Tuning a minibinder against a Bacteroidota response regulator

The starting design was a 64-residue minibinder with an opening loop and three helices, set against a response regulator transcription factor from Bacteroidota. All structures and outcomes here came from computation, not from measurement.

The target sequence: MKKPIRIAVVDDHAMVREGFISRLKENEELEVVLDAGNGIELLEKLKKRTVDVVLLDLEMPEMDGFETTEKLSQKYPDIKTIIVSSHNEEAFINHLLKNGARGFILKENGSETLVDAIYSVIENGYYFNDRISKAMLNGLLKSETIKPSFNKVDLTPREIEIIRLMSKEYTTREIAEKLFVSIRTIDGHRERIFEKTKARNAIGIIMYAVKHNLLD

The starting binder: QPPPYDYNPALSALALILVAQKKGKKLDLPKVIDEYFDIVEEGREKGMTREQVFEKGKKMIEAQ

Folding the sequences together gives this model.
């Protein structure tokens, strides 16, 4: 049995936190392991608990979500941070990305999109609306130079096939269906792909694949 | 049955654009990204499969 995704919920409004916790509890694969009213409280609690995903409000007293995101990316680089905001914050796109945020949802849509955002940042490394995604792509494509590699890859033909499907944004479930295997089998292949490529997320997989000429 | 098409197309855009650039295409990135996202939205509205949308986007980028 797969270990649950461990979630922290951070918002200065207790009723908002309770609503998110209640929604997340509906999913057996998700476990809320801590909640906090601000970034300072979050960082203290993280000393004692392992968290995979942080749902983080931007507008908090003491330490706001921008400062908290920056500190998380420095101290806990493996934690995926999803920003939960009352307003679309296009003006802060570059700041969010530079500070290590991996997702963004609006509070008004939070309960409906929350689970999808968590799965997306774990599986694909991000969850952003179209406007933020376009800004991310423009920034990535302007600042990234892919050095070609002629080294042979240590990937099986099945692993390469899975990478190609990931580049078309098929989910683990969809890949399992297309290849006539279980979801657990695809999860195992994905784990080995990440280990072999040293990629941290699906974006890293795509860049690796382009570098090594795995995509046509 | 076609796969659900409610996901953001950032990964497929990244893949297609990077491959094209590696092959020497010089792309107007804001324009190409906008056009790809427009193709995705059209696909959602018309019930196109993810493969159909991906192929249409690929052809658009190759025609640049």
């Amino acid at each position: 049995m797969k270990k649950p995704i461990r979630i922290a919920v951070v918002d200065d409004h207790a009723m908002v936190r309770e609503g998110f916790i209640s929604r997340l509890k509906e999913n057996e694969e998700l476990e809320v392991v801590l909640d906090a009213g601000n970034g300072i409280e979050l960082l203290e609690k993280l000393k004692k608990r392992t968290v995979d995903v942080v749902l983080l409000d931007l507008e908090m007293p003491e330490m706001d979500g921008f400062e908290t995101t920056e500190k998380l990316s420095q101290k806990y680089p493996d934690i995926k941070t999803i920003i939960v905001s009352s307003h679309n914050e296009e003006a802060f796109i570059n700041h969010l990305l530079k500070n290590g945020a991996r997702g963004f949802i609006l509070k008004e849509n939070g309960s409906e999109t929350l689970v999808d955002a968590i799965y997306s940042v774990i599986e694909n490394g991000y969850y952003f609306n179209d406007r933020i995604s376009k800004a991310m792509l423009n920034g990535l494509l302007k600042s990234e130079t892919i050095k070609p590699s002629f080294n042979k890859v240590d990937l099986t033909p099945r692993e390469i096939e899975i990478i190609r499907l990931m580049s078309k944004e098929y989910t683990t479930r969809e890949i399992a269906e297309k290849l006539f295997v279980s979801i657990r089998t695809i999860d195992g292949h994905r784990e080995r792909i990440f280990e072999k490529t040293k990629a941290r997320n699906a974006i890293g997989i795509i860049m690796y694949a382009v570098k090594h000429n795995l995509l046509d | 049955q076609p796969p659900p098409y409610d996901y953001n197309p950032a990964l497929s855009a990244l893949a297609l654009i990077l491959v094209a650039q590696k092959k020497g295409k010089k792309l107007d990135l804001p324009k190409v990204i906008d056009e790809y996202f427009d193709i995705v939205e059209e696909g959602r509205e018309k019930g196109m499969t993810r493969e159909q949308v991906f192929e249409k986007g690929k052809k658009m980028i190759e025609a640049q």

The binder's first helix laid Leu11, Leu14, Ile17 and Leu18 along a hydrophobic stretch of the target that included Leu137, Leu141, Ile203, Ile206 and Val210. Its second helix covered the target's Asp130 to Asn138, and its third met the loop around Lys168 and Glu169. Throughout, residues numbered up to 64 are the binder's, and those above 100 are the target's. Each design was built on the best one so far, called the parent, and compared with it.

The first design changed Ala15 to Gly and Glu51 to Gly. Ala15 had grazed Ser167, Ile206, Val210 and Leu215, while Glu51 had made a salt bridge with Lys168 and a hydrogen bond to Tyr170. On this prediction, the pair would weaken binding, so the parent stayed. Gly51 lost both polar interactions, and Gly15 only brushed Ile206 and Val210. Glycine also tends to destabilize helices, so either mutation could have been costly.

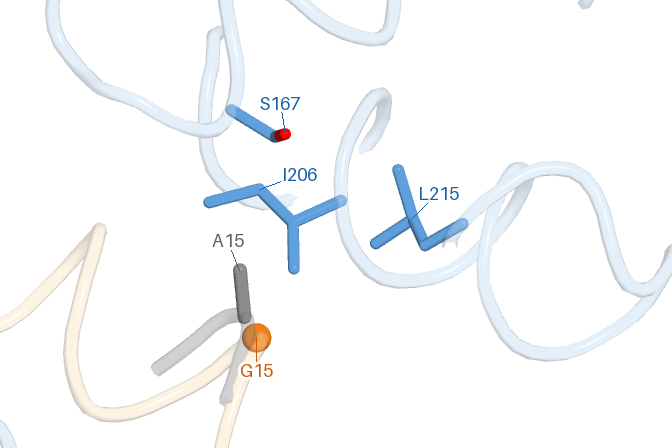
Ala15 to Gly near Ser167, Ile206 and Leu215, with the old side chain in gray, the new one in orange and target residues in blue. In every panel, a dashed line is a polar contact in that particular model; the description keeps to bonds found in a majority of the models.

The next design changed Pro3 to Leu and Asp34 to Gln. Pro3 had lain just within reach of Glu174, and Asp34 had formed a salt bridge with Lys134. The modelled complex bound less tightly than the parent and was set aside. Leu3 found no lasting contact, and Gln34 made a hydrogen bond to Lys134. Trading a charge pair for a neutral partner may explain the loss, though it was not tested alone.

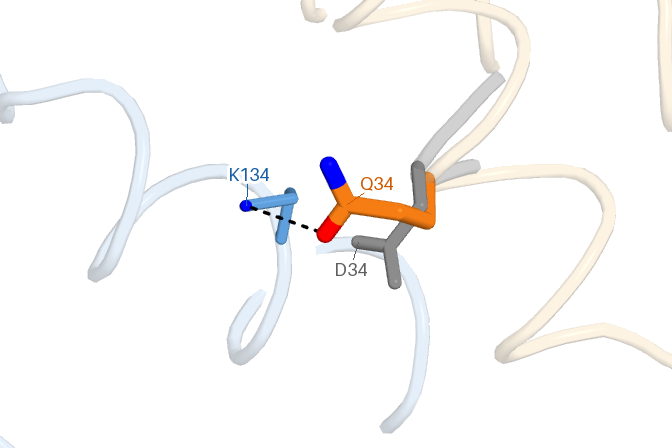
Asp34 to Gln beside the target's Lys134.

Then came Pro9 to Gly with Glu41 to Arg. Pro9 had made only slight contact with Asp130 and Glu169, and Glu41 had sat near the similarly charged Asp130. In the model the change seemed to help, and this design became the parent. Gly9 formed a backbone hydrogen bond to Glu169, perhaps because glycine has the amide hydrogen and flexibility that proline lacks. Arg41 removed one repulsion but introduced another with Lys134, and the salt bridge from Arg44 to Asp130 dropped out, so the charge reversal had no clear benefit of its own.

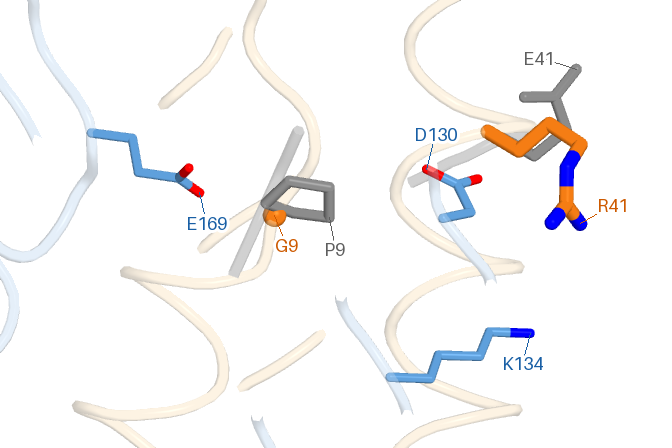
Pro9 to Gly and Glu41 to Arg, with the target's Asp130, Lys134 and Glu169.

Ala10 to Ile was tried alone. Near the start of the first helix, the alanine had only skimmed Ser133, Leu137 and Glu169. The result was a predicted gain in affinity, and Ile10 was carried forward. It packed against Phe128, Ser133, Met136 and Leu137, and its backbone hydrogen-bonded to Glu169. The larger, branched side chain probably filled a mostly nonpolar hollow that a methyl group had left open.

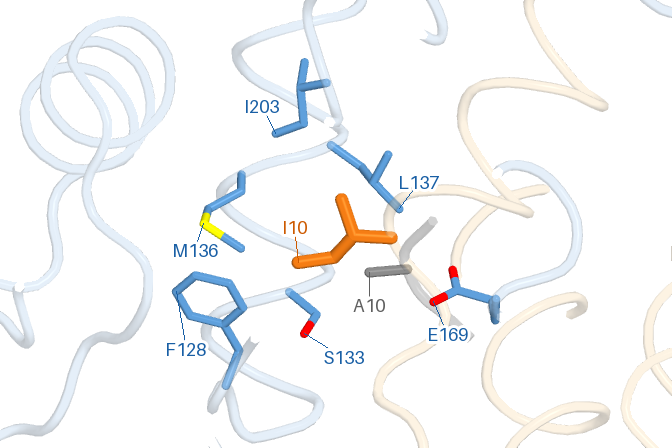
Ala10 to Ile among the target's Phe128, Ser133, Met136, Leu137, Glu169 and Ile203.

The following design changed Ile10 to Gly and Ile17 to Phe. Ile10 had held the contacts just described, and Ile17 had rested on Leu141. These mutations were predicted to make binding weaker and were not kept. Gly10 hardly reached its neighbors and lost the hydrogen bond, while Phe17 still had only Leu141 as a partner. Emptying the hollow was the likelier cause, given the previous result.

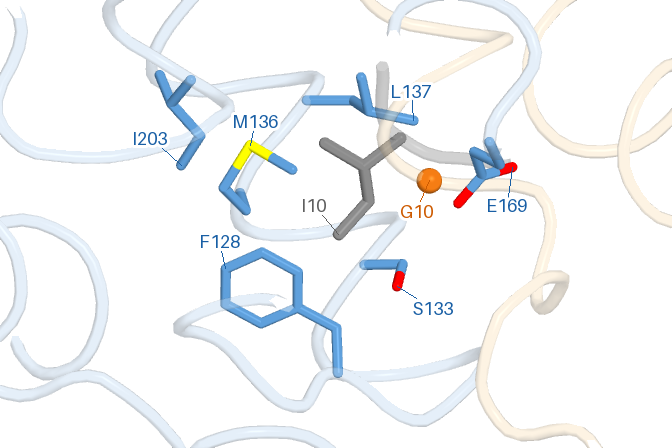
Ile10 to Gly, with the target's Phe128, Ser133, Met136, Leu137, Glu169 and Ile203.

Next was Ile33 to Leu, at a site on the second helix that packed against Lys134, Leu137 and Asn138. The computed complex bound more tightly than the parent and replaced it. Leu33 touched the same residues, so the contacts did not explain the gain. Leucine favors helices more than isoleucine does, and its shape may have fitted slightly differently.

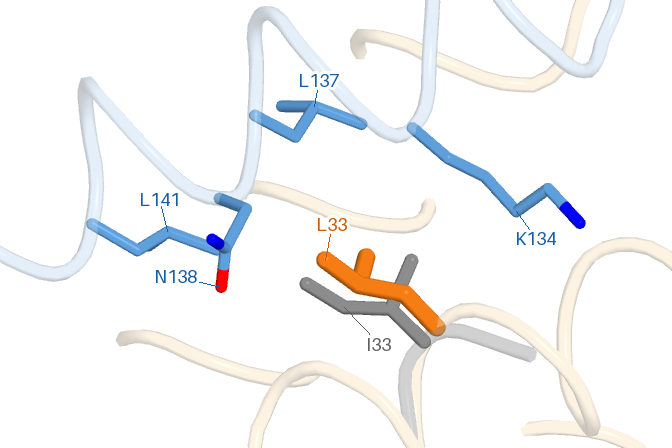
Ile33 to Leu beside the target's Lys134, Leu137, Asn138 and Leu141.

Lys22 to Tyr altered the far end of the first helix. The lysine had lain against Val210 and hydrogen-bonded to both its backbone and Asn213. This change seemed to hurt predicted binding, and Lys22 stayed. Tyr22 packed on Pro148 and Val210 but made neither hydrogen bond. A flexible chain tipped with a hydrogen-bond donor apparently suited this polar edge better than a ring.

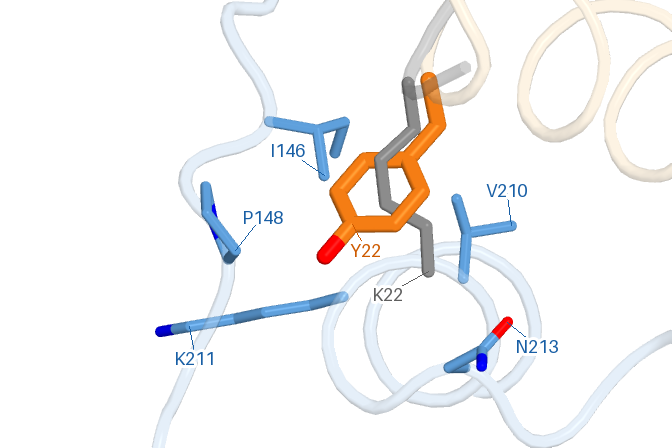
Lys22 to Tyr near the target's Ile146, Pro148, Val210, Lys211 and Asn213.

Another design paired Tyr7 to Glu with Pro30 to Tyr. Tyr7, in the opening loop, had leaned on Glu169, and Pro30 had just grazed Asn138. The prediction was a loss of affinity, leaving the parent in place. Tyr30 packed against Asn138 and hydrogen-bonded to it, but Glu7 had no stable contact, and the bond from Gly9 to Glu169 disappeared. Placing an acid near Glu169 may have unsettled the loop by more than Tyr30 could repay.

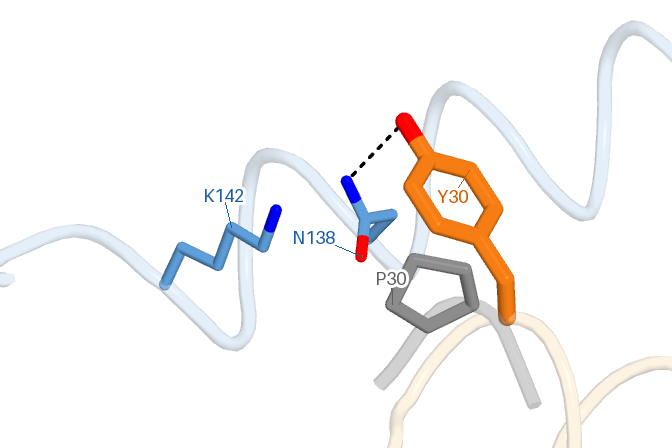
Pro30 to Tyr beside the target's Asn138 and Lys142.

Tyr5 to Arg and Asp6 to Pro came next, both in the opening loop. Tyr5 had only brushed Glu169, and Asp6 had no persistent partner. On this prediction, the pair would strengthen binding, and both mutations entered the parent. Arg5 reached a different patch, packing on Asp116 and Ser120 and forming a salt bridge with Glu123, while Pro6 lightly touched Asp116. A positive side chain plausibly suited this acidic surface, and proline may have helped by stiffening the loop and removing a negative charge.

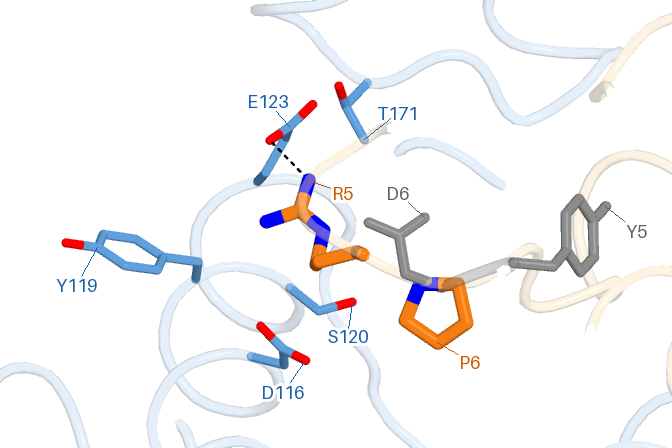
Tyr5 to Arg and Asp6 to Pro with the target's Asp116, Tyr119, Ser120, Glu123 and Thr171, the old binder laid onto the new pose.

The next pair was Leu18 to Phe and Glu51 to Asp. Leu18 had packed on Leu141, Ile146 and Val210, and Glu51 had lain against Lys168 in a salt bridge. The modelled complex bound about as tightly as the parent, which was retained. Phe18 added Glu144 and Met207 to its partners, but nearby Leu14 lost Ile206 and Met207 while gaining Leu140. Asp51 kept the salt bridge and picked up Tyr170. The contacts seemed to have been redistributed, although opposing effects of the mutations could also have cancelled.

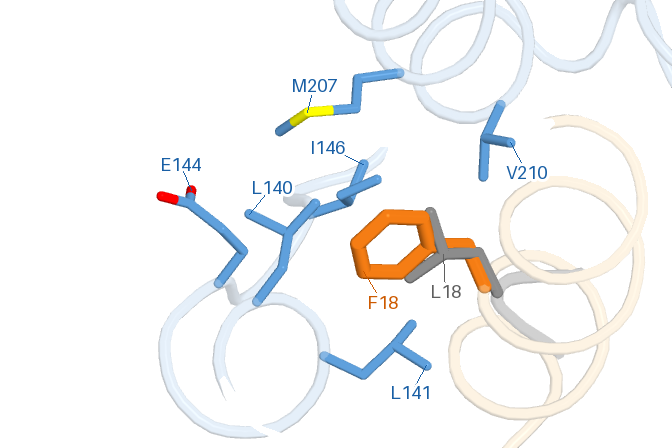
Leu18 to Phe among the target's Leu140, Leu141, Glu144, Ile146, Met207 and Val210.

Arg44 to Lys was then tried by itself. In this parent, the arginine on the second helix had formed a salt bridge with Asp130. The swap seemed to hurt binding in the model and was dropped. Lys44 carried the same charge but made no sustained contact with the target. Arginine's longer reach and broad guanidinium group were probably what let it engage Asp130.

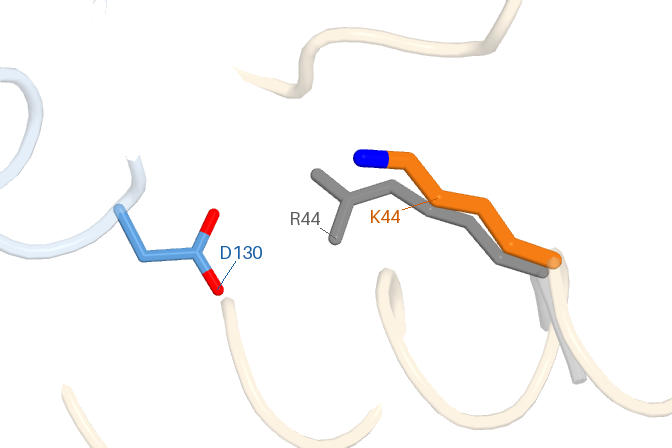
Arg44 to Lys near the target's Asp130.

The following design changed Arg5 to Tyr and Ala15 to Gln. Arg5 had engaged Asp116, Ser120 and Glu123, and Ala15 had made light contact with Ser167, Ile206, Val210 and Leu215. Predicted affinity fell sharply, and the parent stood. Tyr5 left the acidic patch and only skimmed Glu169. Gln15 hydrogen-bonded to Ser167 and packed on it and Leu215. Losing the Glu123 salt bridge was a likely cost, though a larger polar residue at position 15 might have contributed.

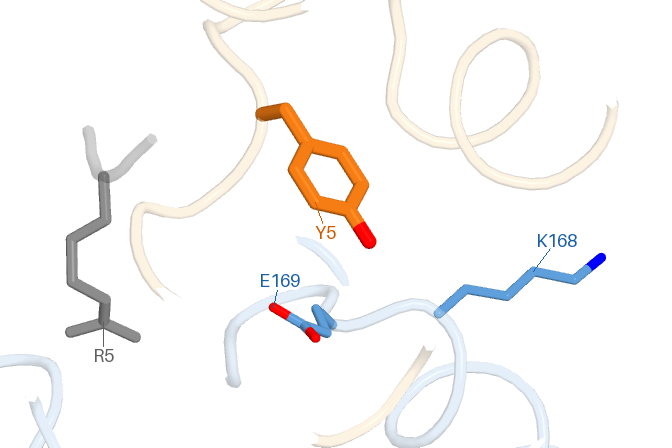
Arg5 to Tyr with the target's Lys168 and Glu169, the old binder laid onto the new pose.

Ile10 to Phe was combined with Phe54 to Arg. Ile10 had by now settled against Ser133, Met136 and Ile203, and Phe54, on the third helix, had rested on Lys168. The computed complex bound far less tightly than the parent, and neither mutation was kept. Phe10 retained its partners and added Leu137, but Ser12 lost its backbone hydrogen bond to Glu169. Arg54 still lay against Lys168, now placing two positive charges together. That repulsion, an oversized ring in the hollow, or both could have been responsible.

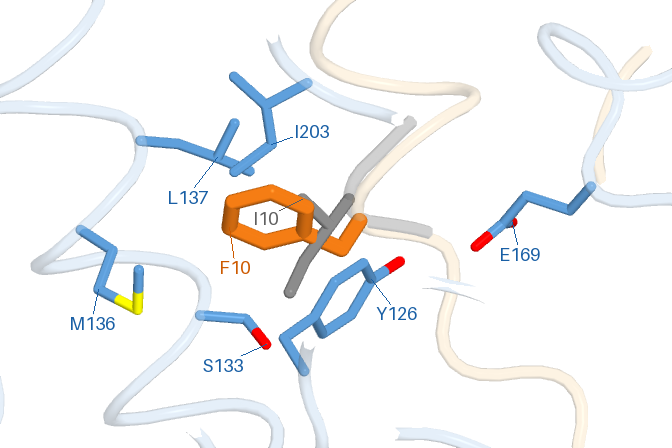
Ile10 to Phe among the target's Tyr126, Ser133, Met136, Leu137, Glu169 and Ile203.

Then came Asn8 to Phe and Leu11 to Phe. Asn8 had made glancing contact with Phe128, Asp130, Ser133 and Glu169. Leu11 had packed on Asn124, Ala202, Ile203 and Ile206, with a backbone hydrogen bond to Glu169. The changes seemed to hurt predicted binding badly and were discarded. Phe8 packed on Tyr127, and Phe11 kept all of leucine's partners while also pressing on Glu169. The contacts did not account for so large a drop, though crowding by the rings was one possibility.

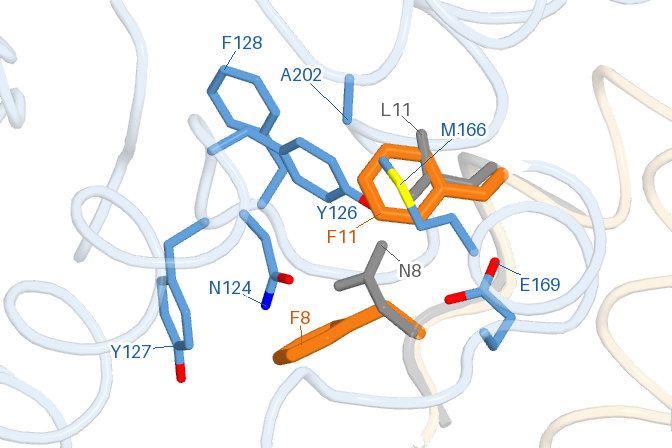
Leu11 to Phe and Asn8 to Phe, with the target's Asn124, Tyr126, Tyr127, Phe128, Met166, Glu169 and Ala202.

Arg5 to Tyr was also paired with Phe54 to Arg. In the parent, Arg5 had formed its salt bridge with Glu123, and Phe54 had lain along Lys168. The result was a large predicted loss of affinity, so the parent remained. This time Tyr5 packed on Glu123 and Thr171 and hydrogen-bonded to Asn124, but it could not supply a salt bridge. Arg54 again sat against Lys168. Each mutation had now appeared in two much weaker predictions, which cast suspicion on both without isolating either.

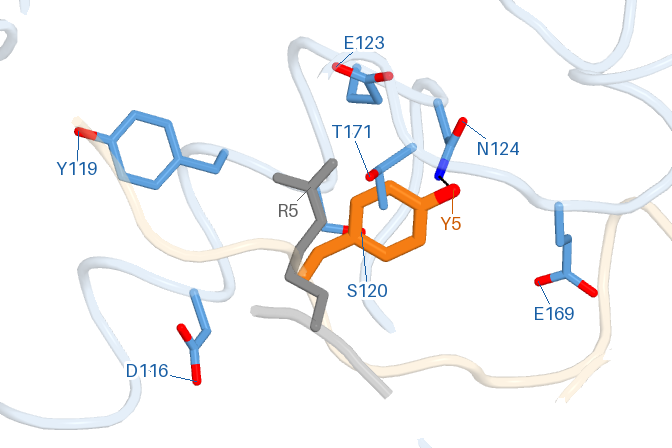
Arg5 to Tyr with the target's Asp116, Tyr119, Ser120, Glu123, Asn124, Glu169 and Thr171.

The best design overall was the one that introduced Tyr5 to Arg and Asp6 to Pro, on top of Pro9 to Gly, Glu41 to Arg, Ala10 to Ile and Ile33 to Leu. It was predicted to bind far better than the start, with a confidently modelled interface.

Its sequence: QPPPRPYNGILSALALILVAQKKGKKLDLPKVLDEYFDIVREGREKGMTREQVFEKGKKMIEAQ

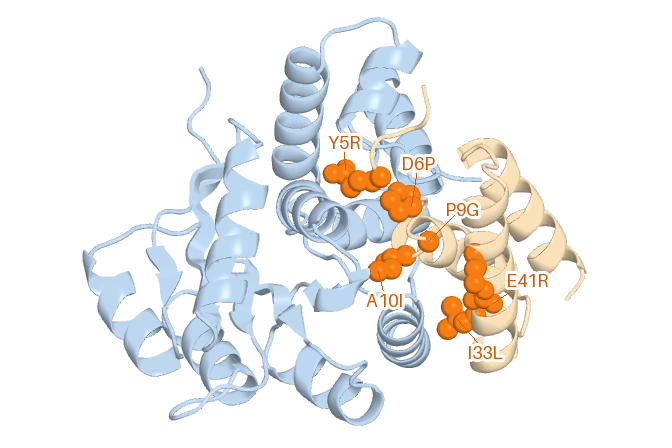
The whole final complex, with the target in pale blue, the binder in pale orange and the side chains that differ from the start as orange spheres.

For this target, the predictions favored a core of medium-sized aliphatic side chains. Ile10 filled the hollow by Ser133, Met136 and Ile203, while Leu11, Leu14, Ile17 and Leu18 covered the hydrophobic stretch around Leu141, Ile206 and Val210. On the second helix, Leu33 and Phe37 lay over Lys134 and Leu137. The target's Glu169 anchored the backbone of binder residues 9 to 12, with glycine at position 9.

Around that core, the predictions favored well-matched polar partners: Arg5 for Glu123, Asp34 for Lys134, Arg44 for Asp130, Arg50 for Glu174, an acid at 51 for Lys168, and Lys22 for Asn213 and the Val210 backbone. The clearest things to avoid, each tested alone, were tyrosine at 22 and lysine at 44. Paired mutations also argued against glycine in the helices, phenylalanine at 8, 10 or 11, an acid at 7, tyrosine at 5 and arginine at 54. Extra contacts from a bigger side chain were no guarantee of stronger predicted binding.